Scientist: The target is the bifunctional protein FolD from Listeria monocytogenes serovar 1/2a.

Target sequence: MGEIIDGKKLAKEIQEKVTREVAELVKEGKQPGLAVVLVGDNQASRTYVRNKQKRTEEAGMKSVLIELPENVTEEKLLSVVEELNEDKTIHGILVQLPLPEHISEEKVIDTISFDKDVDGFHPVNVGNLFIGKDSFVPCTPAGIIELIKSTGTQIEGKRAVVIGRSNIVGKPVAQLLLNENATVTIAHSRTKDLPQVAKEADILVVATGLAKFVKKDYIKPGAIVIDVGMDRDENNKLCGDVDFDDVVQEAGFITPVPGGVGPMTITMLLANTLKAAKRIWKMN

Starting binder: MSFSKEEIDKFIEAYKNPDLVREIYEEFLKEYGDPDEALEALMSVLSLPGFKDLGNPQGYPLEF

Predicted starting complex, target first:
Amino acid sequence: MGEIIDGKKLAKEIQEKVTREVAELVKEGKQPGLAVVLVGDNQASRTYVRNKQKRTEEAGMKSVLIELPENVTEEKLLSVVEELNEDKTIHGILVQLPLPEHISEEKVIDTISFDKDVDGFHPVNVGNLFIGKDSFVPCTPAGIIELIKSTGTQIEGKRAVVIGRSNIVGKPVAQLLLNENATVTIAHSRTKDLPQVAKEADILVVATGLAKFVKKDYIKPGAIVIDVGMDRDENNKLCGDVDFDDVVQEAGFITPVPGGVGPMTITMLLANTLKAAKRIWKMN
Amino acid sequence: MSFSKEEIDKFIEAYKNPDLVREIYEEFLKEYGDPDEALEALMSVLSLPGFKDLGNPQGYPLEF
Repeated sequence: MGEIIDGKKLAKEIQEKVTREVAELVKEGKQPGLAVVLVGDNQASRTYVRNKQKRTEEAGMKSVLIELPENVTEEKLLSVVEELNEDKTIHGILVQLPLPEHISEEKVIDTISFDKDVDGFHPVNVGNLFIGKDSFVPCTPAGIIELIKSTGTQIEGKRAVVIGRSNIVGKPVAQLLLNENATVTIAHSRTKDLPQVAKEADILVVATGLAKFVKKDYIKPGAIVIDVGMDRDENNKLCGDVDFDDVVQEAGFITPVPGGVGPMTITMLLANTLKAAKRIWKMN
Repeated sequence: MSFSKEEIDKFIEAYKNPDLVREIYEEFLKEYGDPDEALEALMSVLSLPGFKDLGNPQGYPLEF
């Protein structure tokens, strides 16, 4: 029976480390600041943003929320972002997606200073990730790497298979694993003999969006299995893309759903915000 | 800061099937014993594509 990779526990450990470092910086008069821009009045979006504020404040960081009406013009939103780019007390900026249809998300993302792009969506950060330069990494892929490392596994030289090719998860995770010197295969719905390809993995990352898609015949005995998906089974119970009960006997390490990848996301946002502040202050 | 019961209720009711969403929240609340932790767990679940049919504006499609 494989060991559970507890994402809730790991997220808490990383946040405690971030909080301690922030506290030391604050003693020196240096407080990291995160600004969140929320457009419109969607209650789900509002609550996500308030949770980000809560976690930011718990870490000892400055938290700024800018609320704009749904009918705000693109020009006005870009002006607000430019003001935040110039605000020396703000080191991370995020604009809560989705945006109303009349606003170009691409243009907004491009307007955020790449030095404050804590979501890692700016083309400069995407490009730097690809070429192996220091960059902000999107929070879910960054969290996945931390989960893998928490097993004590040395990634270098391992065979890694990423099932999924999205710009938000699969591609960034594959690139991060390559940057750590894994041999990486990106697999997807068009892959021939997918179970055989997946079974080569010492490290398997599953991001298909299909309930219980990955079974034990995909699993190399002792593999690290990272389940990115969140789905419902036939009884409307929460499950991942991995059939946990079928796979756990073969895996060496496995993330649960819930409690694996999901809890890492906000913690990695805070880590990126701290990183952004330290880079702006020219510390390392 | 803490999330009020009213705010948690409003979050749940923002989804197309609030009864299912509340059921999931209550399972987390039973497991964790803390409303804020339960809400964070719920949000981490609902942000993924398996729940986009519930009207989740935060969902990112995974691409298989």

Colleague: Every structure and outcome here is a computed prediction, not an experimental measurement.

Scientist: Good or bad for binding: Leu46Phe, in the binder's third helix?

Colleague: Neither, by prediction, so the starting design stays the parent. Leucine only grazes the target's Tyr48, and the larger ring does no more.

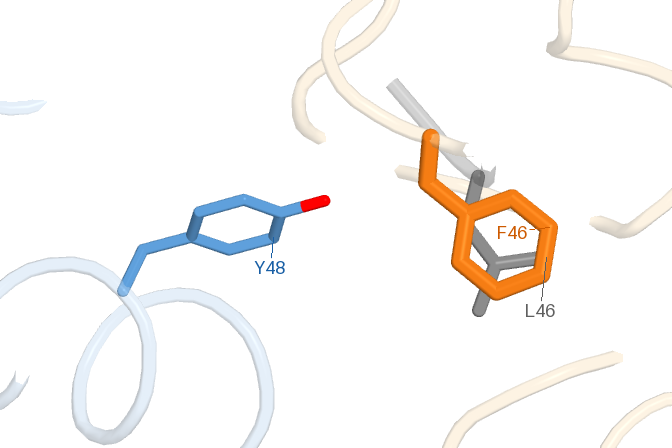
Leu46Phe beside the target's Tyr48, with the old side chain gray, the new one orange and target residues blue. Each close-up shows one of several predicted models, with close polar atoms joined by dashes; only those that persist from model to model count as bonds in the text.

Scientist: Should Phe3Trp, in the N-terminal loop, with Val45Leu, in the third helix, bind worse than the parent?

Colleague: No, it is predicted to bind better, and becomes the parent. Tryptophan lies against the target's Thr47, Arg50 and Asn51, as phenylalanine does. Leu45 keeps valine's contacts with the target's Met230 and Leu238 and also reaches Pro258. Larger hydrophobic side chains may fill these sites better, but neither replacement can be credited alone.

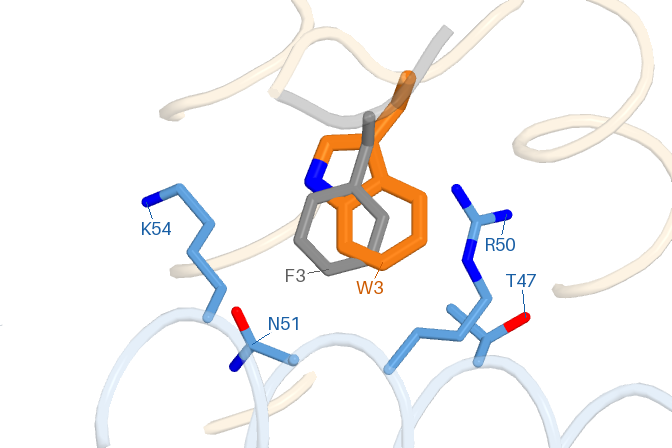
Phe3Trp with the target's Thr47, Arg50, Asn51 and Lys54.

Scientist: Is Glu40Lys, in the third helix, with Phe51Leu, in the following loop, likely to gain or lose affinity?

Colleague: It is predicted to lose affinity, so the parent stays. Glu40 forms a salt bridge with the target's Lys54, whereas lysine finds no lasting partner. Leu51 retains phenylalanine's contacts with the target's Met230 and Asp231. Putting a positive charge near Lys54 is a plausible cause, though the pairing leaves that unproven.

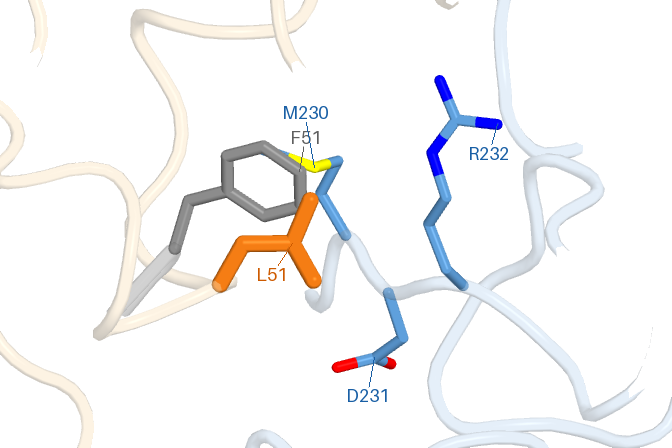
Phe51Leu with the target's Met230, Asp231 and Arg232.

Scientist: Suppose Phe51Gln were present. Would this be a poorer binder?

Colleague: No, a better one in the model, and it becomes the parent. Glutamine gives up the ring's contact with the target's Asp231, but stays against Met230 and hydrogen-bonds to its backbone. The binder's Leu54 also meets Met230. The amide probably helps by satisfying a polar backbone group, which neither phenylalanine's nor leucine's side chain can do.

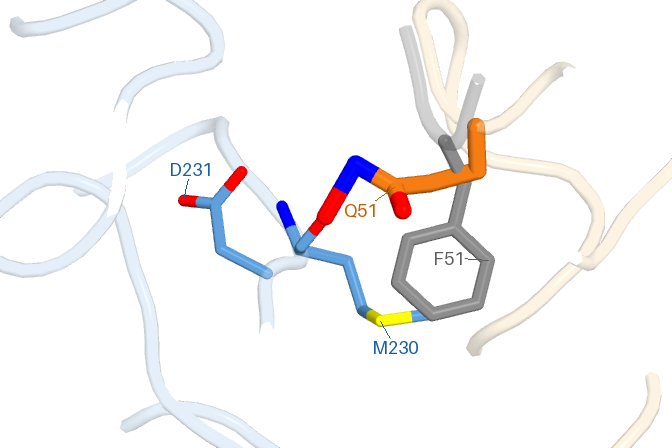
Phe51Gln with the target's Met230 and Asp231.

Scientist: Does Leu20Ala, in the second helix, with Met43Ile, in the third, give a gain in affinity?

Colleague: No, predicted affinity is about unchanged, and neither is kept. Leu20 only brushes the target's Arg232 and Asn236, while Ala20 makes a backbone hydrogen bond to Arg232. Isoleucine covers the target's Thr47, Tyr48 and Asn51 just as methionine does.

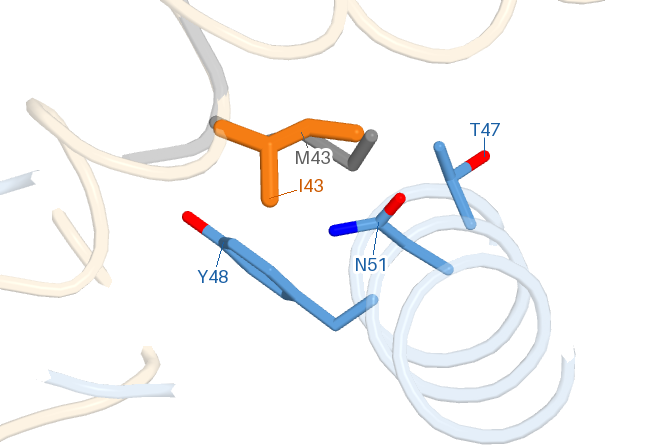
Met43Ile with the target's Thr47, Tyr48 and Asn51.

Scientist: Good or bad for binding: Glu31Lys, in the second helix?

Colleague: Neither, the prediction says, so the parent stands. Neither side chain holds a persistent contact with the target, which probably explains why reversing the charge matters so little.

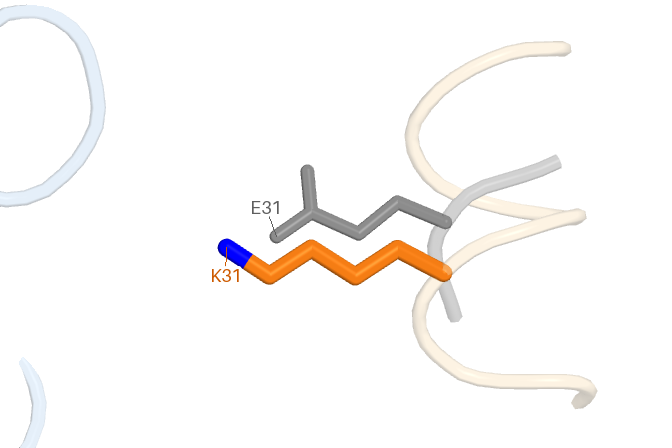
Glu31Lys, with no target residue close enough to be drawn.

Scientist: Should Met43Phe, with Tyr60Leu in the C-terminal loop, bind worse than the parent?

Colleague: Yes, far worse by prediction, so both are dropped. Phe43 keeps the target's Thr47 and Asn51 but loses Tyr48. Leu60 keeps the target's Ile168 but loses Leu97. The binder's Glu37 also loses its salt bridge to Lys8, and its Glu40 switches from Lys54 to Arg55. A rigid ring at 43 may shift the helix, but either replacement could be responsible.

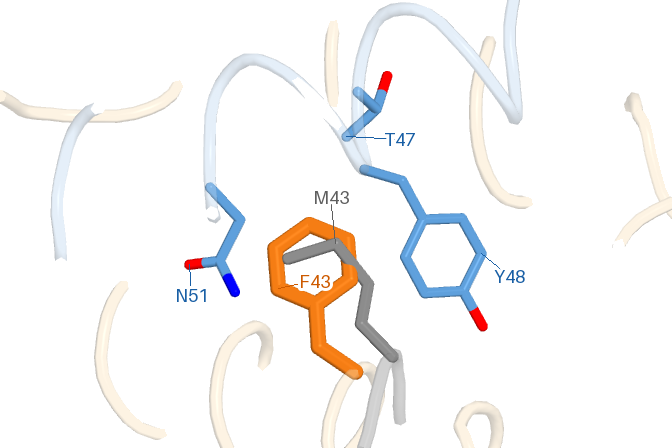
Met43Phe with the target's Thr47, Tyr48 and Asn51.

Scientist: Is Leu62His, near the C-terminus, likely to gain or lose affinity?

Colleague: Likely neither. Predicted affinity holds, and the parent is unchanged. Leucine touches the target's Val169, Ala207 and Thr208, while histidine settles against Thr208 and Gly209. The site seems to tolerate a more polar side chain in a different position.

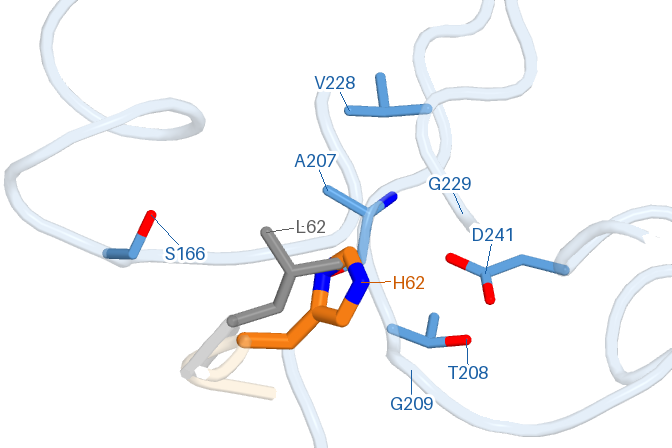
Leu62His with nearby target residues, including Ala207, Thr208 and Gly209.

Scientist: Suppose Glu7Trp and Phe11Glu were present in the first helix. Would this be a poorer binder?

Colleague: Yes, a far poorer one in the model, and neither goes forward. Trp7 rests against the target's Arg46 and Arg50, but forfeits glutamate's salt bridge to Arg50. Phe11 covers the target's Ala44, Thr47 and Tyr48, whereas Glu11 reaches only Thr47, with a hydrogen bond. Losing the charge pair and losing the hydrophobic cover could both contribute.

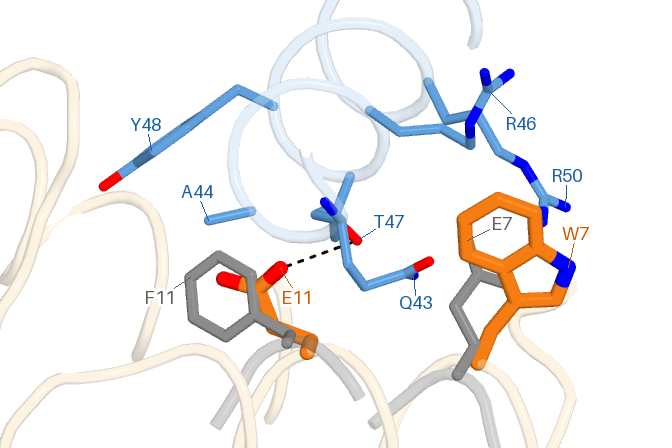
Phe11Glu and Glu7Trp with target residues including Ala44, Arg46, Thr47, Tyr48 and Arg50.

Scientist: Does Leu20Ala with Phe28Leu, both in the second helix, give a gain in affinity?

Colleague: Yes, predicted affinity improves, and this is the new parent. Ala20 only skims the target's Arg232, and Leu28 keeps the ring's contact with Pro258. The additions are nearby: the binder's Ile24 now meets Met230 and Arg232, and its Glu27 lies against Lys237. Smaller side chains may let the helix settle closer, though this round does not separate their effects.

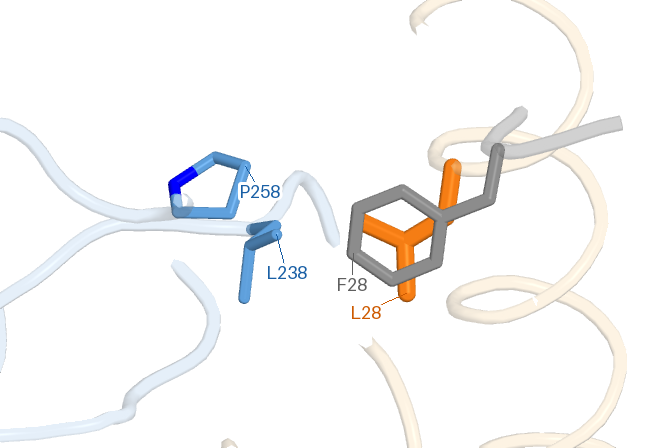
Phe28Leu with the target's Leu238 and Pro258.

Scientist: Good or bad for binding: Met43Ile by itself, on this parent?

Colleague: Neither, as modelled, so methionine stays. Isoleucine again preserves the contacts with the target's Thr47, Tyr48 and Asn51, suggesting that either aliphatic side chain fits. The binder's Gln51 loses its hydrogen bond to Met230 without an evident penalty, so that bond may not be the whole reason glutamine helps.

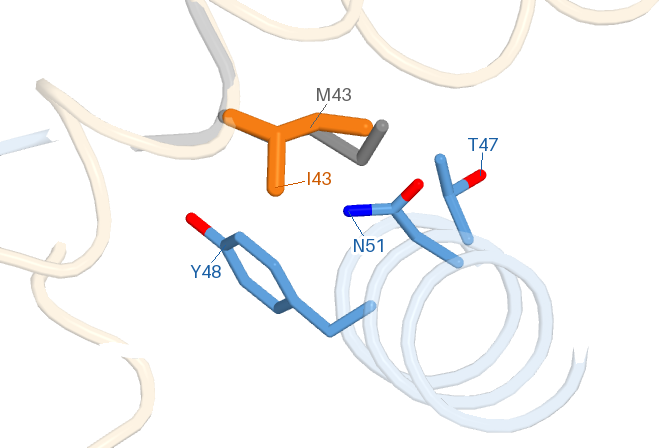
Met43Ile with the target's Thr47, Tyr48 and Asn51.

Scientist: Should Phe11Leu with Leu28Met bind worse than the parent?

Colleague: Yes, it is expected to bind far worse, and the parent remains. Leu11 touches the target's Thr47 but loses Ala44 and Tyr48. Met28 still meets Pro258, although the binder's Glu27 no longer rests against Lys237. Hydrophobicity without the broad ring may be insufficient at 11, but Met28 could share the blame.

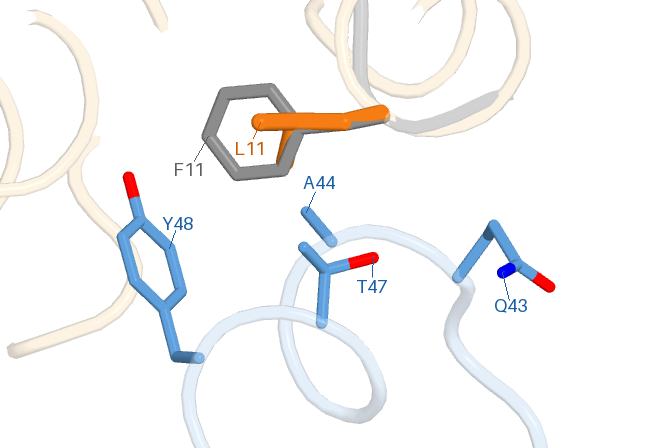
Phe11Leu with the target's Gln43, Ala44, Thr47 and Tyr48.

Scientist: Is Tyr60Lys likely to gain or lose affinity?

Colleague: Neither, according to the prediction, so tyrosine stays. Its ring touches the target's Leu97, Phe121 and Ile168, while lysine keeps only Ile168. The contacts don't explain why that costs so little. The ring seems dispensable, which casts some suspicion on Met43Phe in the earlier pair, though lysine is not leucine.

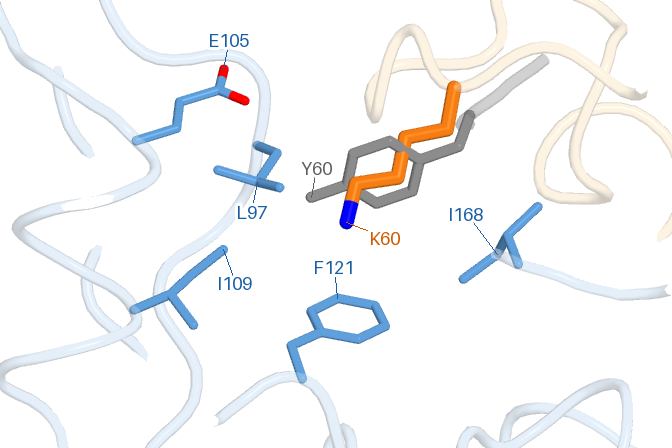
Tyr60Lys with the target's Leu97, Glu105, Ile109, Phe121 and Ile168.

Scientist: Suppose Phe11Asp were present. Would this be a poorer binder?

Colleague: Yes, a poorer one by prediction, and it is not kept. Aspartate hydrogen-bonds to the target's Gln43 and Thr47 but abandons Ala44 and Tyr48. The binder's Trp3 also loses Thr47 and Asn51. This replacement comes alone, and suggests that polar bonds cannot make up for the ring's coverage, consistent with the glutamate and leucine variants.

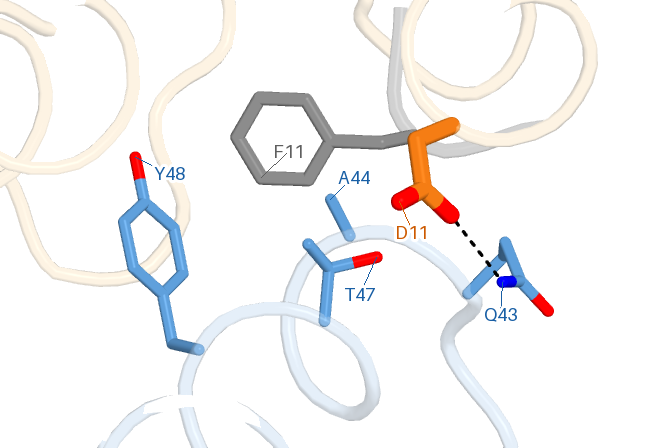
Phe11Asp with the target's Gln43, Ala44, Thr47 and Tyr48.

Scientist: Which design is best overall?

Colleague: The one carrying Phe3Trp, Leu20Ala, Phe28Leu, Val45Leu and Phe51Gln. It is predicted to bind far better than the start, with a confidently modelled interface.

Final binder: MSWSKEEIDKFIEAYKNPDAVREIYEELLKEYGDPDEALEALMSLLSLPGQKDLGNPQGYPLEF

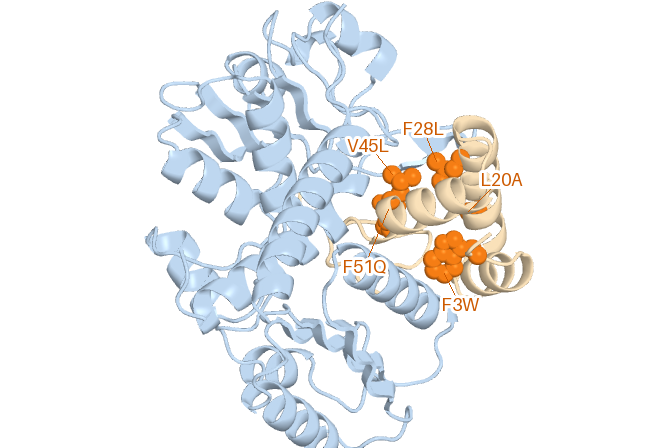
The whole final complex, with the target pale blue, the binder pale orange and side chains that differ from the start as orange spheres.

Scientist: What does this target want from a binder?

Colleague: Against the target helix bearing Ala44, Thr47 and Tyr48, the predictions favor phenylalanine at binder position 11 and methionine or isoleucine at 43, with tryptophan nearby at 3. Around the target's Met230, Leu238 and Pro258, they favor glutamine at 51 and leucines at 45 and 28, with alanine at 20. Apart from glutamine, these changes improve the prediction only as pairs.

The best design keeps the binder's Glu7, Glu37 and Glu40 opposite the target's Arg50, Lys8 and Lys54. Its Phe64 sits among target residues including Ile163, Leu194, Leu210 and Phe213, an apparent anchor that is never varied. Binder positions 31, 46, 60 and 62 each tolerate a replacement without predicted gain.

The predictions argue most clearly against giving up the ring at 11. More tentatively, they discourage phenylalanine at 43 and removing the negative charges at 7 and 40.